# An antibody Fv against an ADP-ribosyl-(dinitrogen reductase) hydrolase

The target is an ADP-ribosyl-(dinitrogen reductase) hydrolase from Enterobacteriaceae, possibly a single domain of it: MTIVISKEIEDKLTNKHKVTIKEVHESLANFKGNLLIDNREQHRTNPPTNWFIAETNQRRELKVCFMIIDGDIHIKTAFEPNELERKIYAKHGKKTA

The starting binder is an antibody Fv of 234 residues: VH: QVQLVQSGAEVKKPGASVKLSCKASGYTFTSSLMHWVRQAPGQSLEWLGWISPYTGKTQYSQKFQDRVTITRDTSARTSYMELSSLRSGDTAVYFCARGGNRFGGFELDYWGKGTLVTVSS VL: DIQMTQSPDSLAVSLGERATINCKSSQSVYYSYLNRLGLAWYQQKPGQPPKVLIYWGSNRYSGVPDRFSASGSGTDFTLTISSLQAADVAVYYCHQLYNGRITFGQGTKVEIK

In silico complex, binder last:
Amino acid sequence: MTIVISKEIEDKLTNKHKVTIKEVHESLANFKGNLLIDNREQHRTNPPTNWFIAETNQRRELKVCFMIIDGDIHIKTAFEPNELERKIYAKHGKKTA
Amino acid sequence: QVQLVQSGAEVKKPGASVKLSCKASGYTFTSSLMHWVRQAPGQSLEWLGWISPYTGKTQYSQKFQDRVTITRDTSARTSYMELSSLRSGDTAVYFCARGGNRFGGFELDYWGKGTLVTVSS
Amino acid sequence: DIQMTQSPDSLAVSLGERATINCKSSQSVYYSYLNRLGLAWYQQKPGQPPKVLIYWGSNRYSGVPDRFSASGSGTDFTLTISSLQAADVAVYYCHQLYNGRITFGQGTKVEIK
């Protein structure tokens, strides 16, 4: 199992979202909640897109979206979540005490 | 609801091959790895391998890699496992199991009921 | 490949008492970039397929009771049932993930004393 970030995805993270590969790895390592699946009909992918919200080591919150392909984690995007995404994750993605 | 429906019991002679099927429903077939695991009567679990239904890529146990072939038919939402050169030690229940998305496709979260294969002379 | 050894082979525990099951791998299963152990635990009752309890070394699968917990290092892992119930009588398996392959431990049978 590896983390796969294509050149196209790396360029998008850097240029559009201002997110480094290091920050993506930190978010994956710091992630503690549950994964959510984007299964809304108009956004449904095959394989399905998984997502979570976690902090980098510098406390930057990132939404990270990925697919499982051949047992590997393929990063599709990462960016700072908006308020709606934070609320959805707080309701469905965090473990209860 | 996720279901994995496996083919019926098989009785084989030593030296033959067996091909088992596992039909998936209740989820997107290409979204998850499909694993095959066997259990001889009264014995532990043995992992045979997985297939990615999306790409067709496989990974096999080193013990079985020379005798096992895992395939799929995406239109039928079915995985197949073929074990060749059968011997009495291959008598077991053969399970298919879905890999979930929480462990990179390696937590086996839904299992078929298993197919008994009996190898006898 | 990686060897997985479980101990004990069988365990008898009084109702309401703690049951502890150990699993040891021949190589580390620690994924540093995920900060997680490539390890899962399963429960199997007679005549049934296995049922996942724990993934990523310590995460309970959905619907698994709080009395099940797991911890470990890169090579030594523990499944704990804090207060054994009659429904917990089963065989328990660990498995590891290494190089895209799975290896199961040999299993631990848990019985009521």

Binder residues carry the prefix H: for the heavy chain or L: for the light chain, and target residues have no prefix. Numbering runs sequentially along each chain and follows no antibody scheme. All structures and binding effects described here are inferred by computation, not observed in experiments.

The site brings together the target's N-terminus, a helix bearing L28 and A29, the loop that follows it, the N46–P48 loop, and the turn at D70 and G71 with its flanking strands. In the starting model, the heavy chain surrounds D70, with H:S52 and H:T55 hydrogen-bonding to it and H:L33, H:W50 and H:K57 lying against it. H:T30 hydrogen-bonds to N46, and H:N101 to N50. The light chain covers M1, I3 and the helix, and L:R36 donates hydrogen bonds to the backbone of L28 and F31.

Each design is compared with the parent sequence, meaning the best one found up to that point.

## The CDR-H3 loop

Design 1 makes the substitution H:R102Y, and predicted affinity rises. The arginine only grazes L35, whereas the tyrosine lies against F31, N34 and L35 and hydrogen-bonds to the L35 backbone. A rigid ring with a polar tip probably suits this mixture of hydrophobic side chains and exposed backbone better than a flexible, charged chain does. Elsewhere, H:T28 meets P48, H:N101 meets I68, and L:R36 adds a hydrogen bond to the A29 backbone. This design becomes the parent sequence.

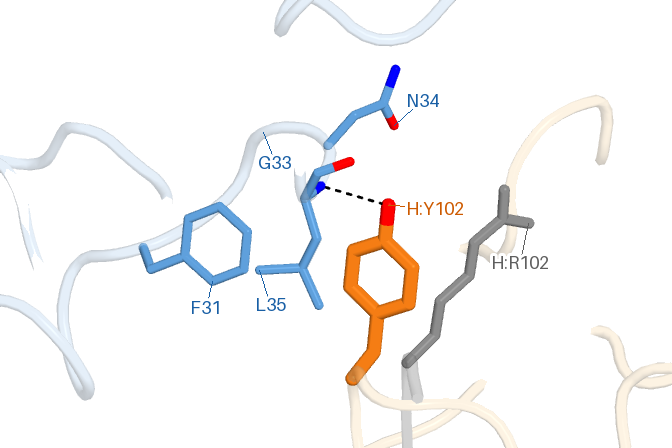
H:R102Y beside F31, G33, N34 and L35, with the old side chain in gray, the new one in orange and target residues in blue. Only one of the repeated predictions is pictured each time, with dashes for its possible hydrogen bonds; some don't hold up in repeat predictions, and the text doesn't count them.

Design 2, H:G104D, comes out far behind in the prediction. The glycine sits at the edge of contact with M1, I68, G71 and D72. With aspartate, no reliable binding pose emerges, so there are no new contacts to read. A side chain may simply be hard to accommodate here, and a negative charge near D72 could add to the difficulty. The glycine stays.

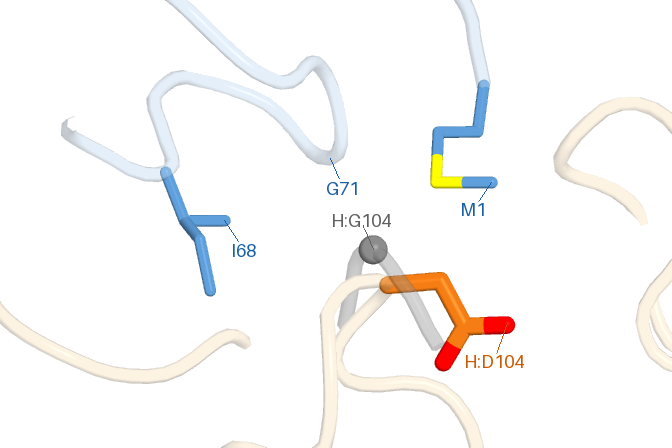
H:G104D with M1, I68 and G71 of the target.

## CDR-H1 and its partners across the site

Design 3 combines H:T30R/H:Y102T and is predicted to impair binding. The arginine gives up the threonine's hydrogen bond to N46 and only brushes that residue. At position 102, threonine keeps none of the tyrosine's contacts with F31, N34 and L35, presumably because it is too short. The pose shifts, and H:T28 and H:N101 lose touch with P48 and I68, although L:Y33 gains a backbone hydrogen bond with A29. Either substitution could account for the decline, and neither is kept.

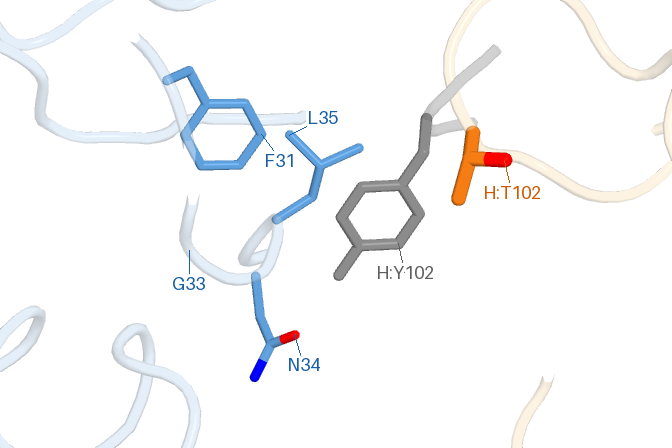
H:Y102T with the target segment containing F31, G33, N34 and L35.

With H:S31R/L:R36Y, design 4 also falls behind the parent sequence in the prediction. H:R31 preserves the serine's contact with P48 and hydrogen-bonds to the T45 backbone, but it brings a positive charge close to R44. L:Y36 touches M1 in place of the arginine's hydrogen bonds to the backbone of L28, A29 and F31. Arginine is well suited to offering several donors to the carbonyls at the end of a helix, which tyrosine cannot do. Charge repulsion and the lost bonds are both plausible causes, and the Fv adopts a different pose. The pair is discarded.

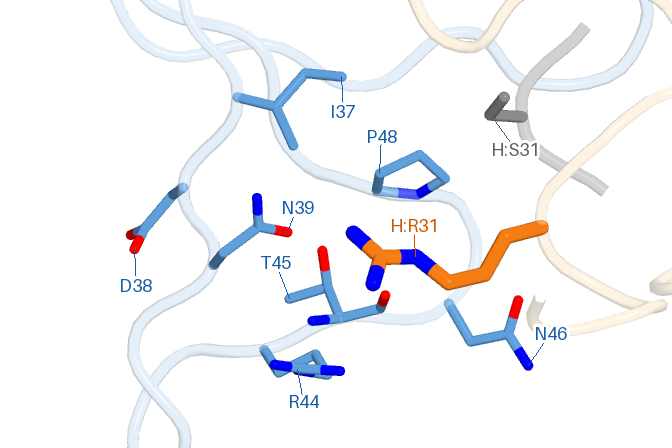
H:S31R among the target residues I37, D38, N39, R44, T45, N46 and P48.

## CDR-H2 and the D70 turn

Design 5, H:W50Y, leaves predicted affinity about the same. Tryptophan rests against D70, while tyrosine hydrogen-bonds to its backbone. The new polar interaction seems roughly to offset the smaller ring surface. With no clear advantage to the exchange, the parent sequence retains tryptophan.

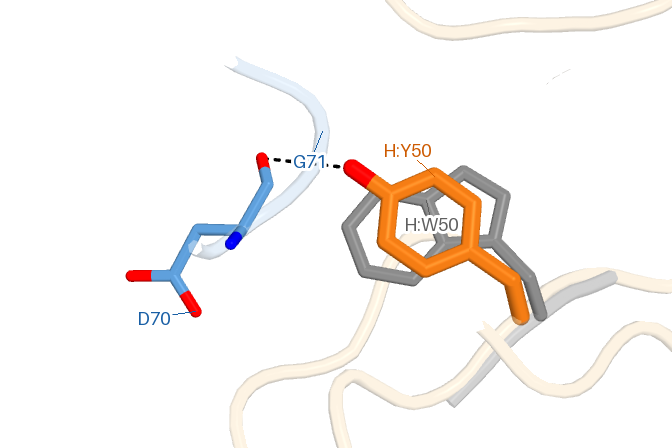
H:W50Y next to D70 and G71.

Design 6 introduces H:K57G/L:S62G, and predicted affinity falls steeply. In the parent sequence, H:K57 lies against D70 and L:S62 has no stable contact with the target. The variant yields no trustworthy pose. Removing a long, positive side chain beside an aspartate is a reasonable suspect, but glycines can also loosen the loops that carry them, and the two effects cannot be separated. Neither substitution goes forward.

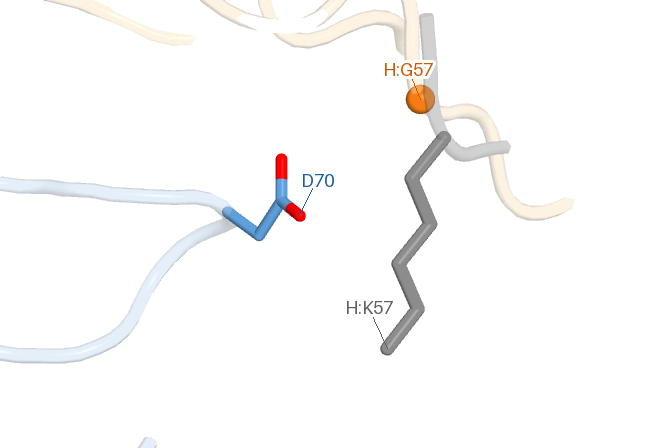
H:K57G beside the target's D70.

## The light chain and CDR-H3 around M1, I68 and D72

Design 7, L:Y55I/L:G100K, is predicted to improve binding. The framework residue L:Y55 hydrogen-bonds to K95, and isoleucine loses that contact. In CDR-L3, however, lysine replaces a glycine that had no lasting contact. It runs alongside M1, hydrogen-bonds to the D70 backbone and forms a salt bridge with D72. Meanwhile H:F103 settles against L28 and F31, and H:Y102 bonds to the G33 backbone.

Lysine fits this spot chemically, since its hydrocarbon stem can meet methionine while its amine reaches the acidic turn. That makes it the likelier source of the gain, although it is not tested alone. Both substitutions enter the parent sequence.

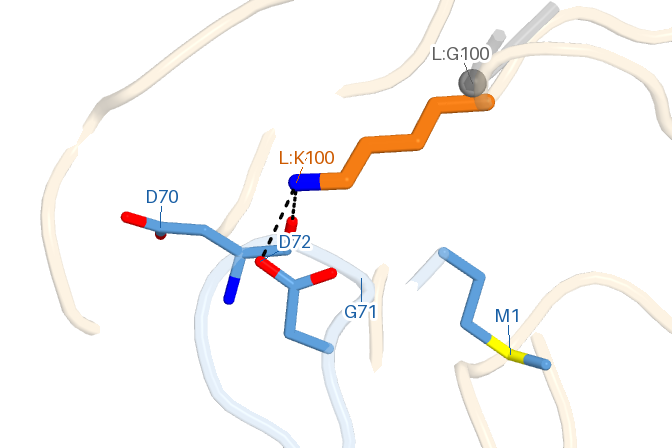
L:G100K with M1, D70, G71 and D72.

In design 8, H:N101G/H:G104I, predicted affinity drops sharply. The asparagine contacts L35 and hydrogen-bonds to N50, whereas glycine only skims L35 and I68. H:I104 makes hydrophobic contacts with M1, I68 and I73, and the light chain gains contacts with M1 and A29. Yet H:L33 and H:S52 no longer sit snugly against D70, and H:T28 leaves P48. The local gains appear to come at the expense of the heavy chain's wider fit. The parent sequence is unchanged.

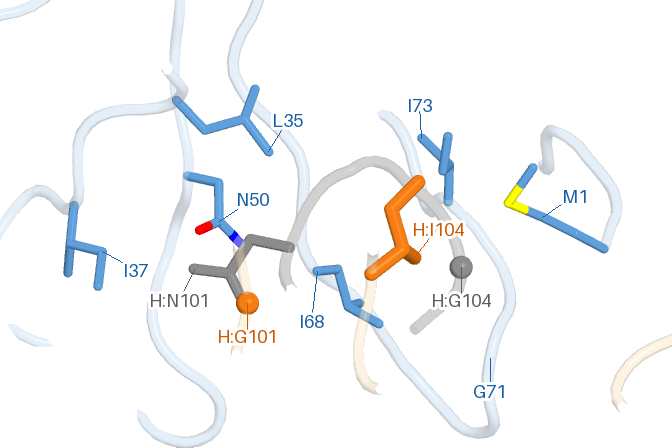
H:N101G and H:G104I with M1, L35, I37, N50, I68, G71 and I73.

Design 9 carries H:N101Y/L:I55Y and comes out ahead in the prediction. H:Y101 trades the asparagine's contacts with L35 and N50 for contact with I68, a hydrophobic partner for its ring. L:Y55, restored to its starting identity, now only just reaches K95. H:L33 gains contact with G71 and H:Y54 with I69, while H:Y102 loses its bond to G33. A closer fit along I68–G71 may explain the gain, though the credit cannot be divided between the substitutions. This becomes the parent sequence, and it shows that the model can do without the N50 hydrogen bond.

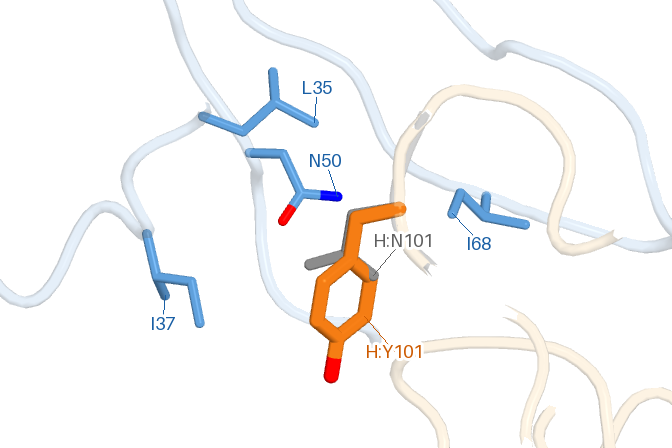
H:N101Y near L35, I37, N50 and I68.

## CDR-L1 and CDR-H3 near the N-terminus

Design 10, H:G104I/L:Y33N, is predicted to impair binding severely. Isoleucine again reaches M1, I68 and I73, which glycine scarcely touches. L:N33 keeps the tyrosine's contact with I3 and adds a backbone-to-backbone hydrogen bond with A29. However, H:L33 comes away from D70 and G71, and H:T28 from P48. The resemblance to design 8 suggests that the shared isoleucine is responsible. The pair is not retained.

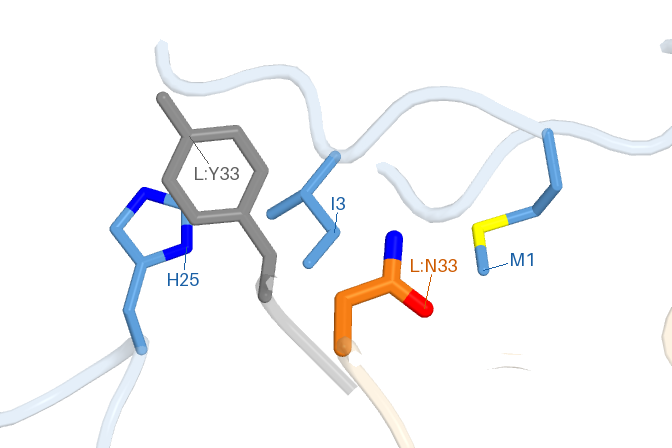
L:Y33N with M1, I3 and the target histidine H25.

Design 11 pairs H:G104I/L:Y31F and likewise lands far behind in the prediction. L:F31 contacts M1 just as the tyrosine does, so removing the hydroxyl changes little locally. H:I104 engages only M1 this time. H:Y102 loses F31 and N34, and H:L33 loses G71, which suggests that CDR-H3 and its surroundings no longer seat properly. The parent sequence stands.

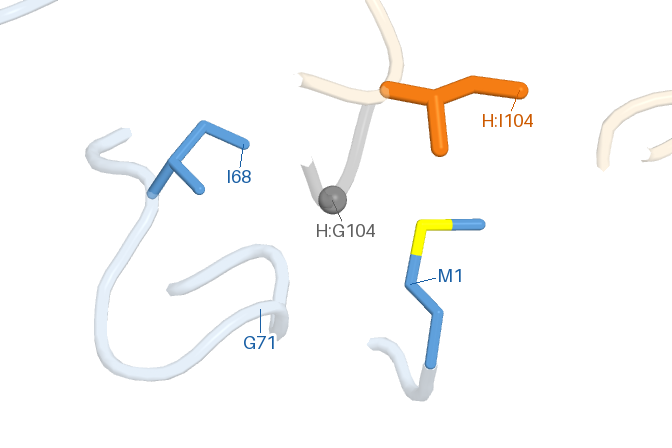
H:G104I with M1, I68 and G71.

For design 12, H:Y101G/L:Y31F, predicted affinity falls a long way. L:F31 again preserves the M1 contact, but H:G101 has nothing to replace the ring that lay on I68. H:F103 picks up F52, while H:L33 loses D70 and G71 and H:Y54 loses I69. Position 104 is still glycine, so the loss must have another source. The missing ring and added flexibility at 101 are the more plausible explanation, but a contribution from L:Y31F cannot be excluded. Both are dropped.

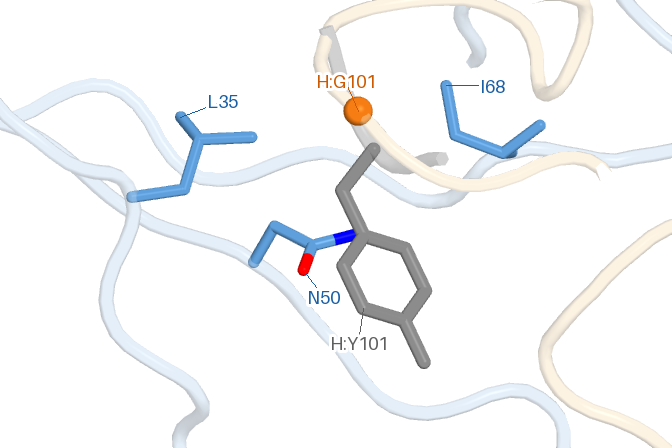
H:Y101G beside L35, N50 and I68.

## The centre of the site and CDR-L3

Design 13 tests H:G104I alone, and it is predicted to impair binding greatly. The isoleucine contacts M1, I68 and I73, and new contacts appear between H:Y101 and P48, L:Y33 and A29, and L:R36 and F31. Once more, though, H:L33 parts from D70 and G71, and H:T28 from P48.

This substitution is therefore sufficient for a large predicted loss, and the other designs containing it say little about their second substitutions. Since both aspartate and isoleucine fare badly, the position probably needs glycine's small size or its backbone freedom. The parent sequence keeps H:G104.

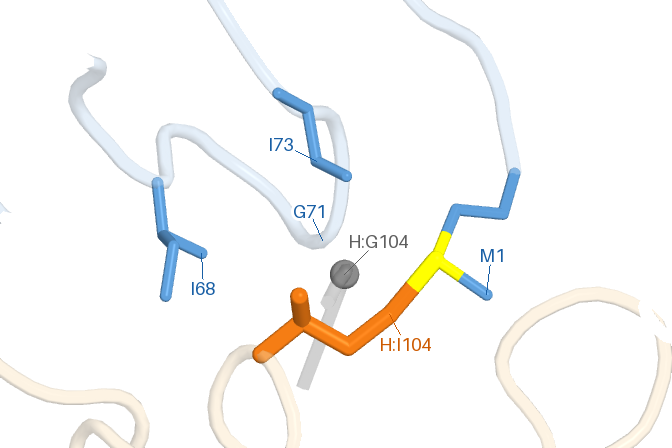
H:G104I among M1, I68, G71 and I73.

Design 14, H:G104I/L:L97V, trails far behind in the prediction. H:I104 presses against M1, I68, G71 and I73, and L:V97 touches M1 where the leucine has no persistent contact. The same heavy-chain contacts with P48, D70 and G71 disappear as in design 13. Shortening this light-chain residue does not compensate for the isoleucine, and the pair is set aside.

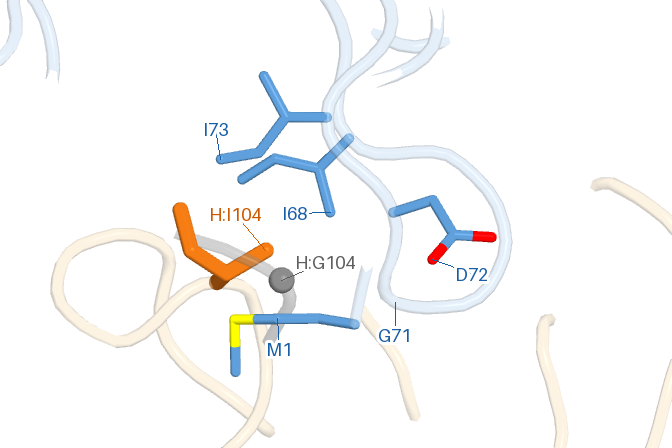
H:G104I with M1, I68, G71, D72 and I73.

Design 15 joins H:Y101G/H:G104I, and predicted affinity is again much lower. H:G101 loses the tyrosine's contact with I68, and H:I104 now lies against F66 and I73. H:Y102 gives up F31 and L35, including its backbone hydrogen bond. Removing bulk at 101 evidently does not make up for adding it at 104, and neither substitution is adopted.

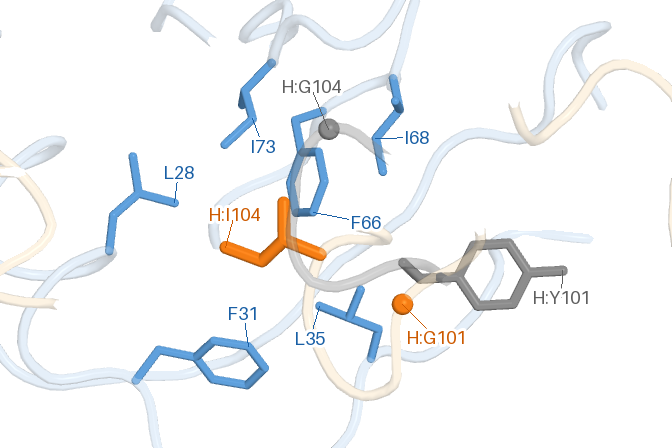
H:Y101G and H:G104I with L28, F31, L35, F66, I68 and I73, with the old binder superimposed on the new pose.

Design 16 makes L:L97V by itself and comes out level in the prediction. Neither leucine nor valine holds a consistent contact with the target, and the only gain is between H:F103 and M1. This neutral result supports attributing the loss in design 14 to H:G104I. The leucine is kept.

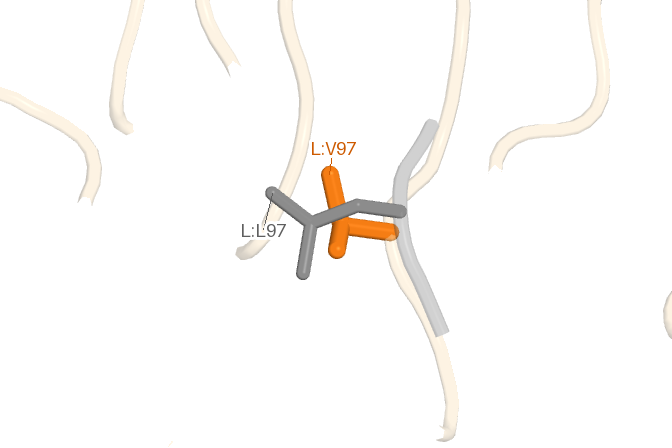
L:L97V, with no target residue close enough to be drawn.

## The assembled interface

The best sequence overall is that of design 9: VH: QVQLVQSGAEVKKPGASVKLSCKASGYTFTSSLMHWVRQAPGQSLEWLGWISPYTGKTQYSQKFQDRVTITRDTSARTSYMELSSLRSGDTAVYFCARGGYYFGGFELDYWGKGTLVTVSS VL: DIQMTQSPDSLAVSLGERATINCKSSQSVYYSYLNRLGLAWYQQKPGQPPKVLIYWGSNRYSGVPDRFSASGSGTDFTLTISSLQAADVAVYYCHQLYNKRITFGQGTKVEIK

It differs from the start by H:N101Y/H:R102Y/L:G100K, with L:Y55 changed and then restored. It comes out far ahead of the starting Fv in the prediction, and its interface is modelled with confidence.

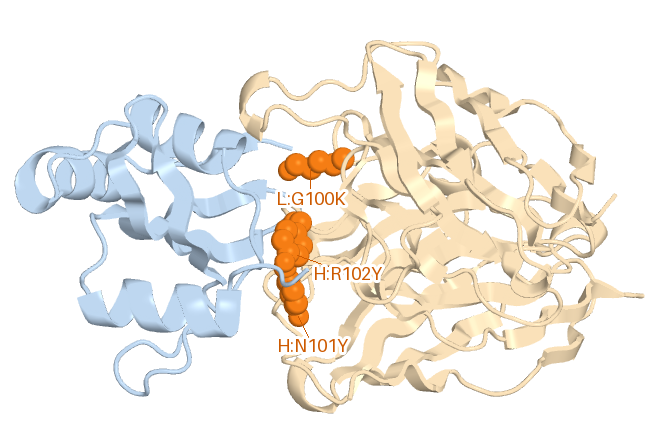
The whole final complex, with the target in pale blue, the binder in pale orange and the side chains that differ from the start as orange spheres.

The predictions favor an aromatic CDR-H3 spread over the target's hydrophobic surface. H:Y101 covers I68, H:Y102 covers F31 and L35 while hydrogen-bonding to the L35 backbone, and H:F103 meets L28, F31, F66 and I73. Position H:104 is best left as glycine, even though a larger residue can make more local contact.

At the acidic turn, the favored arrangement has small hydroxyl side chains at H:52 and H:55 bonding to D70, with H:L33 and H:K57 alongside and L:K100 paired with D72. Either tryptophan or tyrosine serves at H:50. Around the edges, the best model keeps H:T30 bonded to N46, L:R36 bonded to the backbone at the end of the helix, and light-chain aromatic rings against M1 and I3.

The predictions argue most directly against aspartate or isoleucine at H:104. From paired substitutions, they also caution against glycine at H:101 or H:57, a short side chain at H:102, arginine at H:30 or H:31, and loss of L:R36. Across these designs, a new hydrophobic contact is a poor bargain when it pulls the heavy chain away from D70 and G71.